# Side-chain edits in a minibinder against DNA polymerase III subunit chi

This site on DNA polymerase III subunit chi from Inhella poses a mixed chemical problem. Aromatic and aliphatic side chains lie among charged groups and loop backbone, so a binder must cover nonpolar surface without stranding polar atoms. All structures and binding outcomes described here come from computation, not measurement.

Target sequence: MPAVRFYTGLADRPGFAARLLRKAARQDLKVWVVGDEAELRVLSQRLWSLPGFAAHAGVQASPALRRRSPLRFSKGFAADADCTALLNLTADVPPELARWQFVFELVGREPEDVQQGRRQFKAYRAQGLTPEHFESETA

Starting binder, 64 residues: MKARLFALFRRYDPDLTDEYLNLLWQQFFVQHPRAAAQSPGDPEAAAILRAFVEENVDEVLRWR

The predicted pose of the binder on its target:
Amino acid sequence: MPAVRFYTGLADRPGFAARLLRKAARQDLKVWVVGDEAELRVLSQRLWSLPGFAAHAGVQASPALRRRSPLRFSKGFAADADCTALLNLTADVPPELARWQFVFELVGREPEDVQQGRRQFKAYRAQGLTPEHFESETA
Amino acid sequence: MKARLFALFRRYDPDLTDEYLNLLWQQFFVQHPRAAAQSPGDPEAAAILRAFVEENVDEVLRWR
């Protein structure tokens, strides 16, 4: 069963996501990233703007490129077998939670975002998990 | 400048594909747009490129 981690109070969700992904890749995690096309495009731009390099690739990339890319972008949860961490940018609860080592949930600070985050948190609890909670954007 | 970046990374791993090296070029272009626009003979741009290669080669080799 995964370690589920909620990062809350985020003022800049895509910026935080990019930094989280770079840290995860430097720790040798291969991360499956799920979001809609617009979200993934914004995240890609934020990754290019960070100092340093960690390759990110979509599902249309060649197998050779995907194999060398620790960060893999998709609109769906059907992940490459070698990915052990999931970044969920969607409002959906991921299926087959037992396959993951880590699941990351990013919650913005707006009231609608907080309410969505609470719904996700309860859904993980209903499956017998105890998610960790990190307030990331408050001093 | 792009061809020079490709050549420098291929010294470490000759099997790098153009598709992969284009990711490194994209990073270099975003981070150092003025250097990316220069000829490879420009000494300041060449130094920036060498530093970029040194900063990132370990990450490139990690995912062989």

The binder's second and fourth helices face the site, which includes target Trp48, Phe53, Leu65 and Arg68. Each variant is built on the baseline, the best design so far, and compared with it. Edits always refer to binder residues and are discarded unless the variant becomes the baseline.

## 1. Leu16Trp + Leu23Asn

Binder Leu16, in a loop, grazes target Arg68, while Leu23 in helix 2 rests against target Trp48, Phe53, Ala55 and Leu65. The pair is predicted to be roughly binding-neutral, and the baseline stands.

Trp16 packs against target Arg68, and Asn23 keeps the Phe53 contact while hydrogen-bonding to the target's His56 backbone. Binder Asp13, Val60 and Trp63 all lose their hold on Arg68, so gains and losses may cancel.

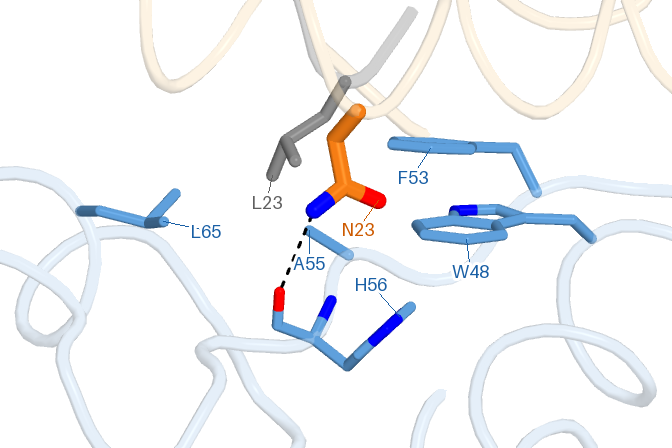
Leu23Asn near target Trp48, Phe53 and His56, with the old side chain gray, the new one orange and target residues blue. Only one of the repeated predictions is pictured each time, with dashes for its possible hydrogen bonds; only those that persist from model to model count as bonds in the text.

## 2. Tyr20Lys + Leu23Asp

Binder Tyr20, in helix 2, contacts target Phe53, Leu65 and Arg68, and Leu23 covers the adjoining nonpolar surface. In this variant, predicted recognition of the target is far poorer than in the baseline.

No reliable complex emerges. Burying two charges against a largely nonpolar patch is probably costly, though their separate effects are unknown.

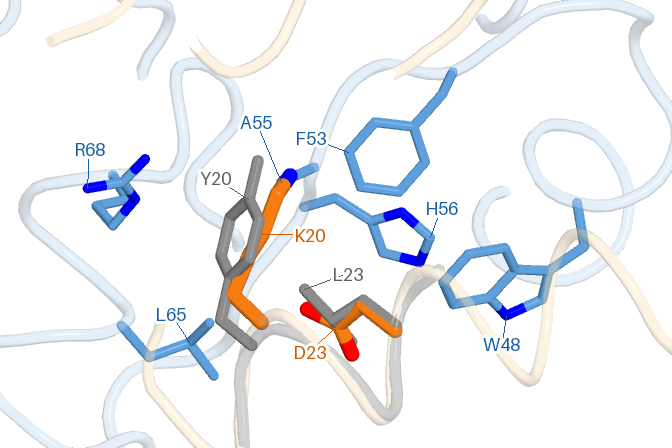
Leu23Asp + Tyr20Lys overlaid on the earlier pose, near target Phe53, Leu65 and Arg68.

## 3. Tyr20Ile + Gln26Ala + Gln27Lys

Along helix 2, binder Tyr20 spans target Phe53, Leu65 and Arg68, and Gln26 touches target Trp48. Binder Gln27 contacts target Trp48 and Phe53 and hydrogen-bonds to the Leu50 and Gly52 backbone. On this prediction, the edits would make binding weaker.

Lys27 preserves the glutamine's contacts, but Ile20 only brushes target Leu65 and Ala26 scarcely reaches Trp48. The salt bridge from binder Asp13 to target Arg68 also disappears. Lost coverage by the smaller side chains is a plausible cause.

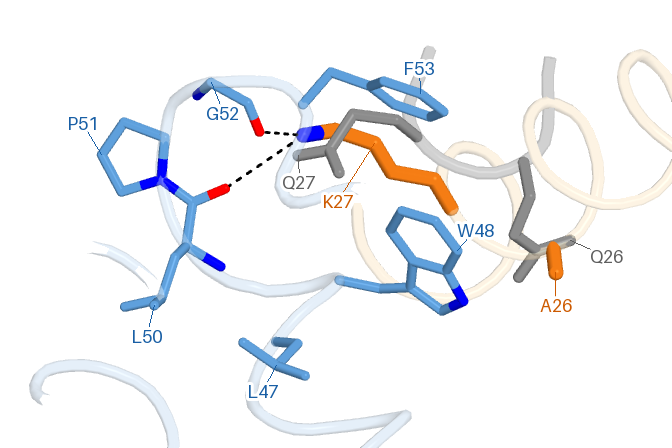
Gln27Lys + Gln26Ala beside target Trp48, Leu50, Gly52 and Phe53.

## 4. Leu16Gln + Glu19Phe + Tyr20His

Binder Leu16 and Tyr20 both border target Arg68. Glu19, in helix 2, hydrogen-bonds to the side chain and backbone of target Ser62 and leans on Leu65. The combination is likely a major setback.

The binder's position becomes uncertain. Phenylalanine cannot reproduce the bonds to target Ser62, and histidine offers less surface than tyrosine; either could contribute.

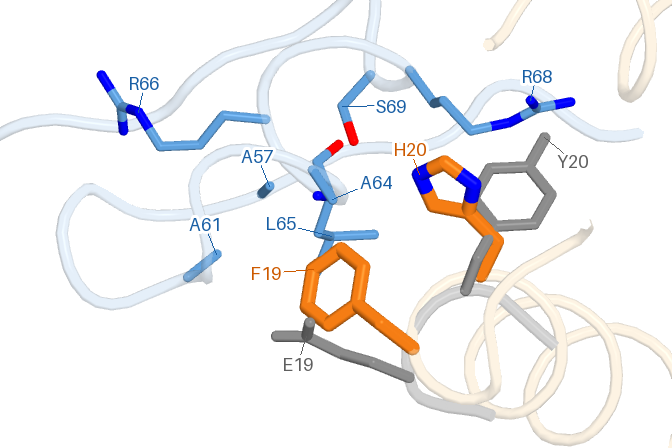
Glu19Phe + Tyr20His superimposed on the earlier pose, near target Ala61, Leu65 and Arg68.

## 5. Gln26Arg + Val30Thr

Binder Gln26 and Val30, a turn apart in helix 2, both lie against target Trp48. The edited binder should bind more avidly than the baseline, according to the model, and replaces it.

Arg26 stays on target Trp48, and Thr30 touches both Trp48 and Ser49. Binder Glu59 gains a salt bridge to the target's own Arg26, while Gln27 loses its bond to target Gly52. A guanidinium group can pair favorably with an indole ring, and threonine suits a polar rim, but neither edit is isolated.

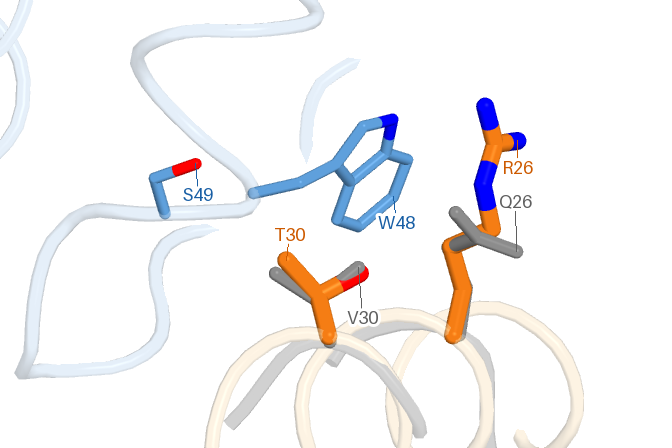
Val30Thr + Gln26Arg next to target Trp48 and Ser49.

## 6. Glu19Lys + Arg26Tyr

Binder Glu19 bonds to target Ser62 and touches Leu65, while binder Arg26 covers target Trp48. The pair is a large predicted loss for binding.

The model finds no dependable arrangement. Lysine substitutes a positive hydrogen-bond donor for the acceptor facing target Ser62, which may compound any cost of removing the arginine.

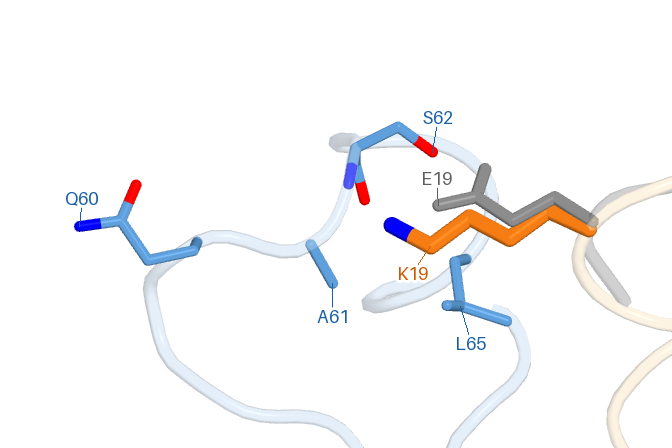
Glu19Lys placed on the earlier pose, near target Ser62 and Leu65.

## 7. Leu16Phe + Glu19Asp + Arg26Tyr

Binder Leu16 skims target Arg68, Glu19 engages target Ser62 and Leu65, and binder Arg26 meets target Trp48. Modelled recognition is much poorer than in the baseline.

Asp19 and Tyr26 keep their predecessors' partners, and Phe16 packs against target Arg68. Binder Val60 loses its backbone hydrogen bond to Arg68, but other contacts appear. The contacts do not account for so large a decline.

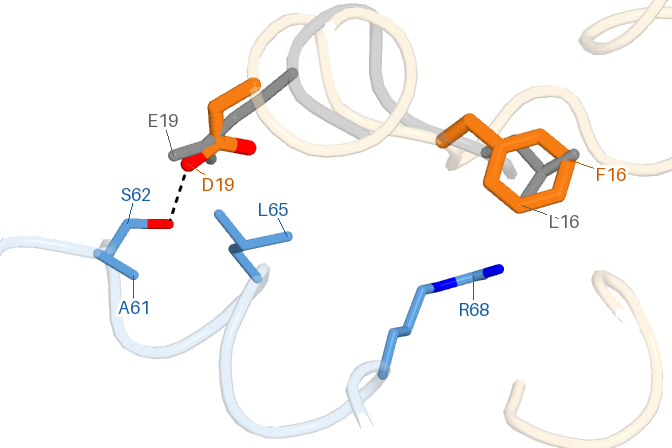
Glu19Asp + Leu16Phe near target Ser62, Leu65 and Arg68.

## 8. Arg26Tyr + Arg64His

Binder Arg26 lies on target Trp48, and the C-terminal Arg64 makes only glancing contact with target Arg68. These edits would weaken binding, on this prediction.

Both replacements retain those contacts, while binder Trp63 leaves target Ala25. Every variant containing Tyr26 falls behind, suggesting that arginine suits target Trp48 better, although the tyrosine always comes with other edits.

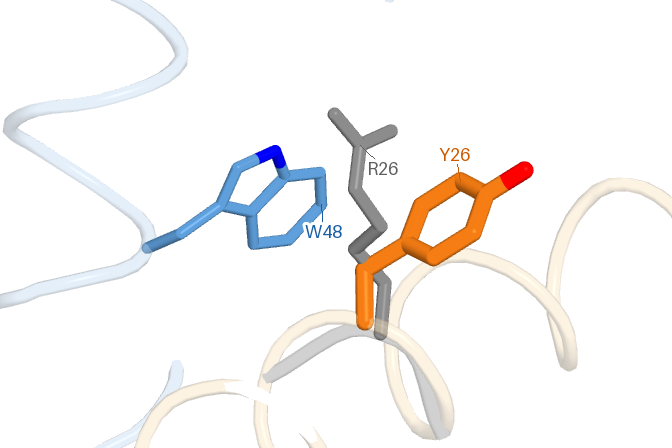
Arg26Tyr beside target Trp48.

## 9. Gln31Asn + Trp63Gln

Binder Gln31, in helix 2, hydrogen-bonds to the backbone of target Trp48 and Leu50. Trp63, in helix 4, covers target Ala25, Asp28, Lys30, Arg68 and Pro70. The pair is likely an improvement and becomes the baseline.

Asn31 keeps both backbone bonds. Gln63 hydrogen-bonds to target Lys30 and still touches Arg68 and Pro70. Binder Gln27 adds bonds to target Arg22 and the Trp48 and Gly52 backbone, so a richer polar network may outweigh the lost ring.

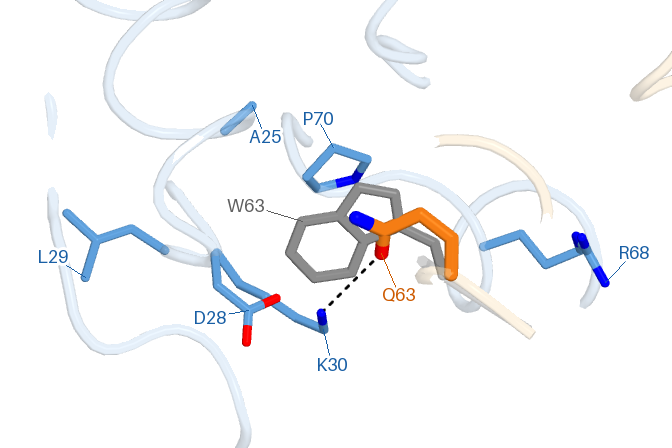
Trp63Gln among target Asp28, Lys30, Arg68 and Pro70.

## 10. Leu16Gln + Leu24Phe

Binder Leu16 sits at the fringe of target Arg68, and Leu24, in helix 2, contacts target Phe53. This binder is expected to bind far less avidly than the baseline.

Phe24 still meets target Phe53, but Gln16 has no persistent partner. Binder Asp13 and Val60 lose their bonds to target Arg68, and Gln27 its bond to target Arg22. A bulkier ring or a more polar loop may disturb how the binder sits.

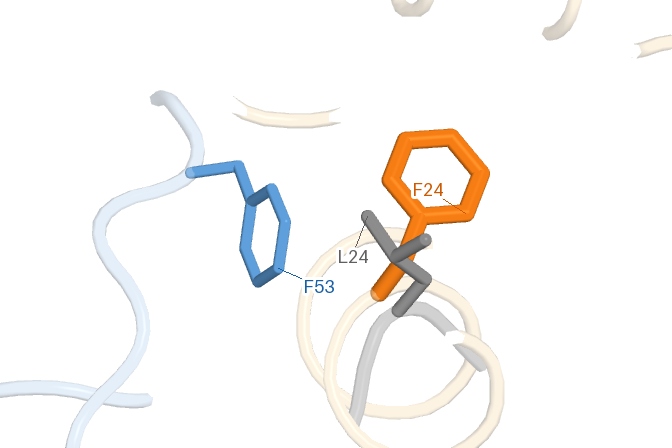
Leu24Phe against target Phe53.

## 11. Asp13Met + Leu24Gly

Binder Asp13, in a loop, forms a salt bridge with target Arg68, and Leu24 borders target Phe53. The computed result is a severe loss for binding.

No trustworthy pose remains. Methionine cannot pair with the arginine's charge, while glycine removes packing surface and tends to destabilize helices. Either might be responsible.

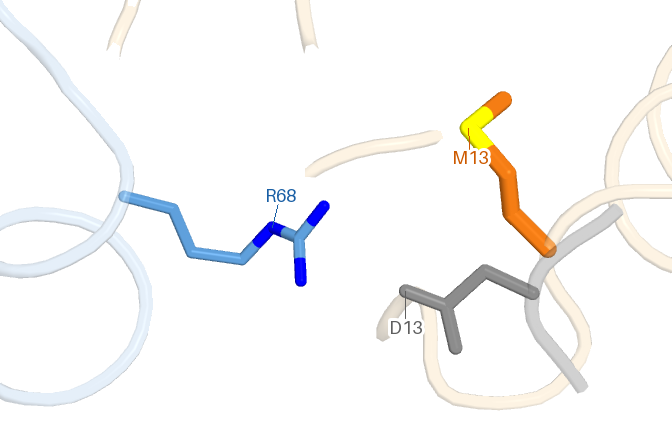
Asp13Met overlaid on the earlier pose, near target Arg68.

## 12. Arg26Trp + Glu59Met

Binder Arg26 contacts target Trp48, while Glu59, in helix 4, touches the target's Arg26 and Phe53. Predicted recognition falls far below that of the baseline.

Both new side chains keep the same neighbors, but the bonds from binder Gln27 to target Arg22 and from binder Gln63 to target Lys30 vanish. Removing an acid beside a target arginine may hurt, and an aromatic at binder position 26 again accompanies a decline.

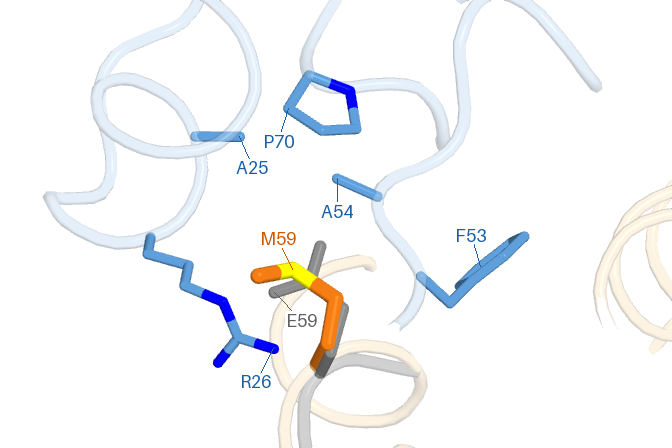
Glu59Met near target Arg26 and Phe53.

## 13. Arg4Lys + Leu23Gln + Gln63Trp

Binder Arg4, in helix 1, has no lasting target contact. Leu23 touches target Trp48, Phe53, Ala55 and Leu65, and Gln63 engages target Lys30, Arg68 and Pro70. On this prediction, the edits would make binding stronger, and they are carried forward.

Lys4 remains away from the interface. Gln23 packs against target Phe53 and His56 and hydrogen-bonds to the His56 backbone, while the restored Trp63 covers target Ala25, Asp28, Lys30 and Pro70. Glutamine's longer chain may combine packing with the backbone bond also seen for Asn23, though the credit cannot be divided.

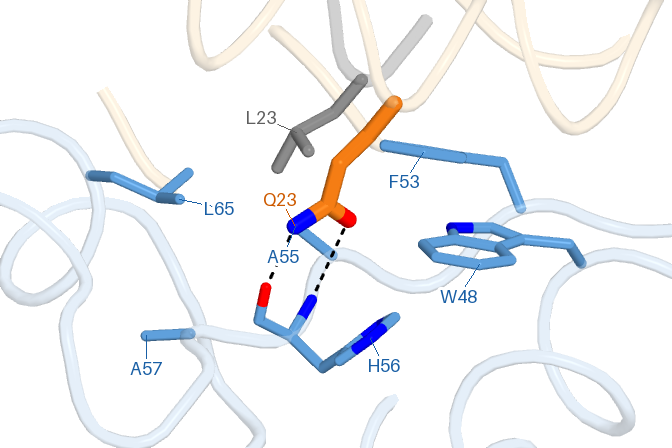
Leu23Gln among target Trp48, Phe53, Ala55 and His56.

## 14. Tyr20Gly + Gln27Leu

Binder Tyr20 now covers target Phe53, Ala55, Leu65 and Arg68. Gln27 contacts target Trp48 and Phe53 and bonds to the Leu50 and Gly52 backbone. The pair is likely a serious setback.

The complex has no convincing geometry. Glycine presumably leaves a cavity, and leucine's side chain cannot satisfy the target's backbone groups.

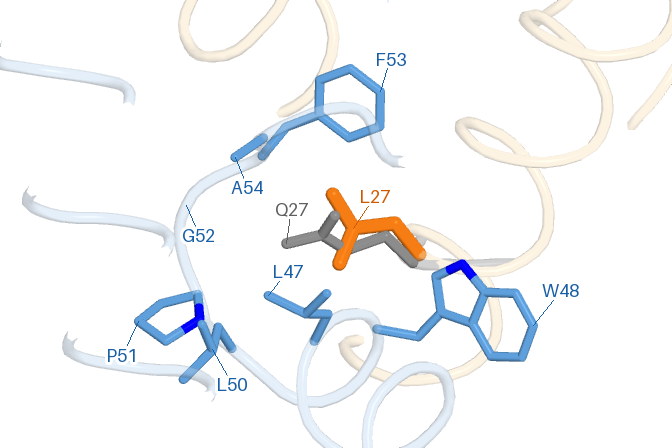
Gln27Leu placed on the earlier pose, near target Trp48, Leu50, Gly52 and Phe53.

## 15. Gln27Glu + Glu55Met

Binder Gln27 bonds to the target's Leu50 and Gly52 backbone, whereas Glu55, in helix 4, has no stable target partner. In the model, this variant should bind much less avidly than the baseline.

No pose is well supported. Glutamate matches glutamine's shape but lacks its donor group, so it would probably face backbone carbonyls unfavorably. Lys27, a donor, keeps those bonds in variant 3. An effect of Met55 cannot be excluded.

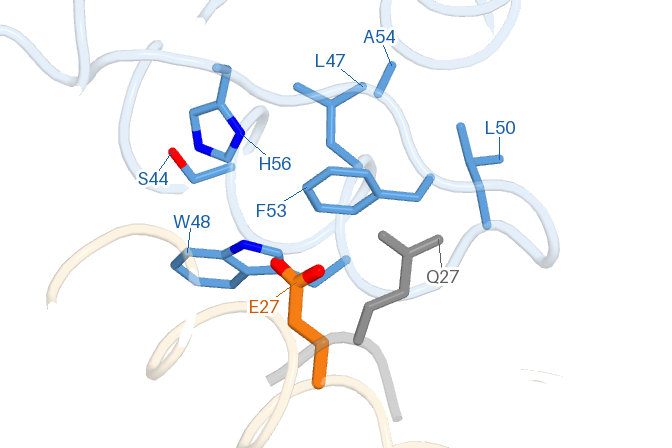
Gln27Glu superimposed on the earlier pose, near target Trp48, Leu50 and Phe53.

## 16. Glu19Asn + Gln23Leu + Leu24Tyr

Binder Glu19 bonds to target Ser62, Gln23 bonds to the target's His56 backbone, and Leu24 touches target Phe53. The combination is a large predicted loss for binding.

The binder cannot be placed with confidence. Leu23 is compatible with earlier baselines, so suspicion falls more on the shorter, neutral Asn19 or the bulky Tyr24.

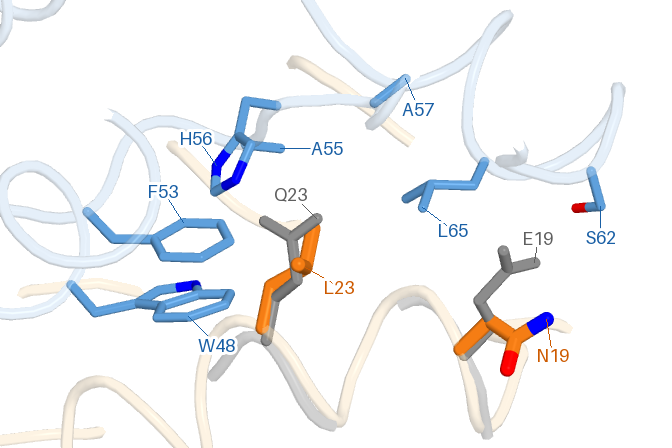
Gln23Leu + Glu19Asn overlaid on the earlier pose, near target Phe53, His56 and Ser62.

## What the target favors

The best design is variant 13, which has a confidently modelled interface and is predicted to bind far better than the start. It carries Arg4Lys + Leu23Gln + Gln26Arg + Val30Thr + Gln31Asn.

Final binder: MKAKLFALFRRYDPDLTDEYLNQLWRQFFTNHPRAAAQSPGDPEAAAILRAFVEENVDEVLRWR

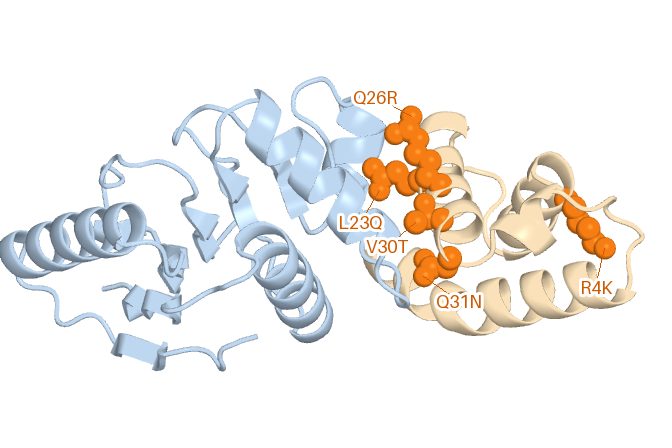
The final complex, with the target pale blue, the binder pale orange and side chains that differ from the start as orange spheres.

The predictions favor a binder that surrounds target Phe53, chiefly with a large aromatic at position 20 and leucine at 24, supported by helix 4 residues Asn56, Glu59 and Val60. Target Trp48 is well served by binder Arg26 and Thr30. Neutral amides at binder positions 23, 27 and 31 supply hydrogen bonds to the target's backbone. At the edges, binder Asp13 pairs with target Arg68, Glu19 with target Ser62, and Arg62 with target Asp28. Binder position 63 accommodates tryptophan or glutamine.

Because edits come in groups, the cautions are inferences. The predictions disfavor shrinking binder Tyr20, replacing Leu24 with glycine or an aromatic, placing an aromatic at 26, putting an acid at 23 or 27, removing the donor at 27, and altering the acids at 13, 19 and 59.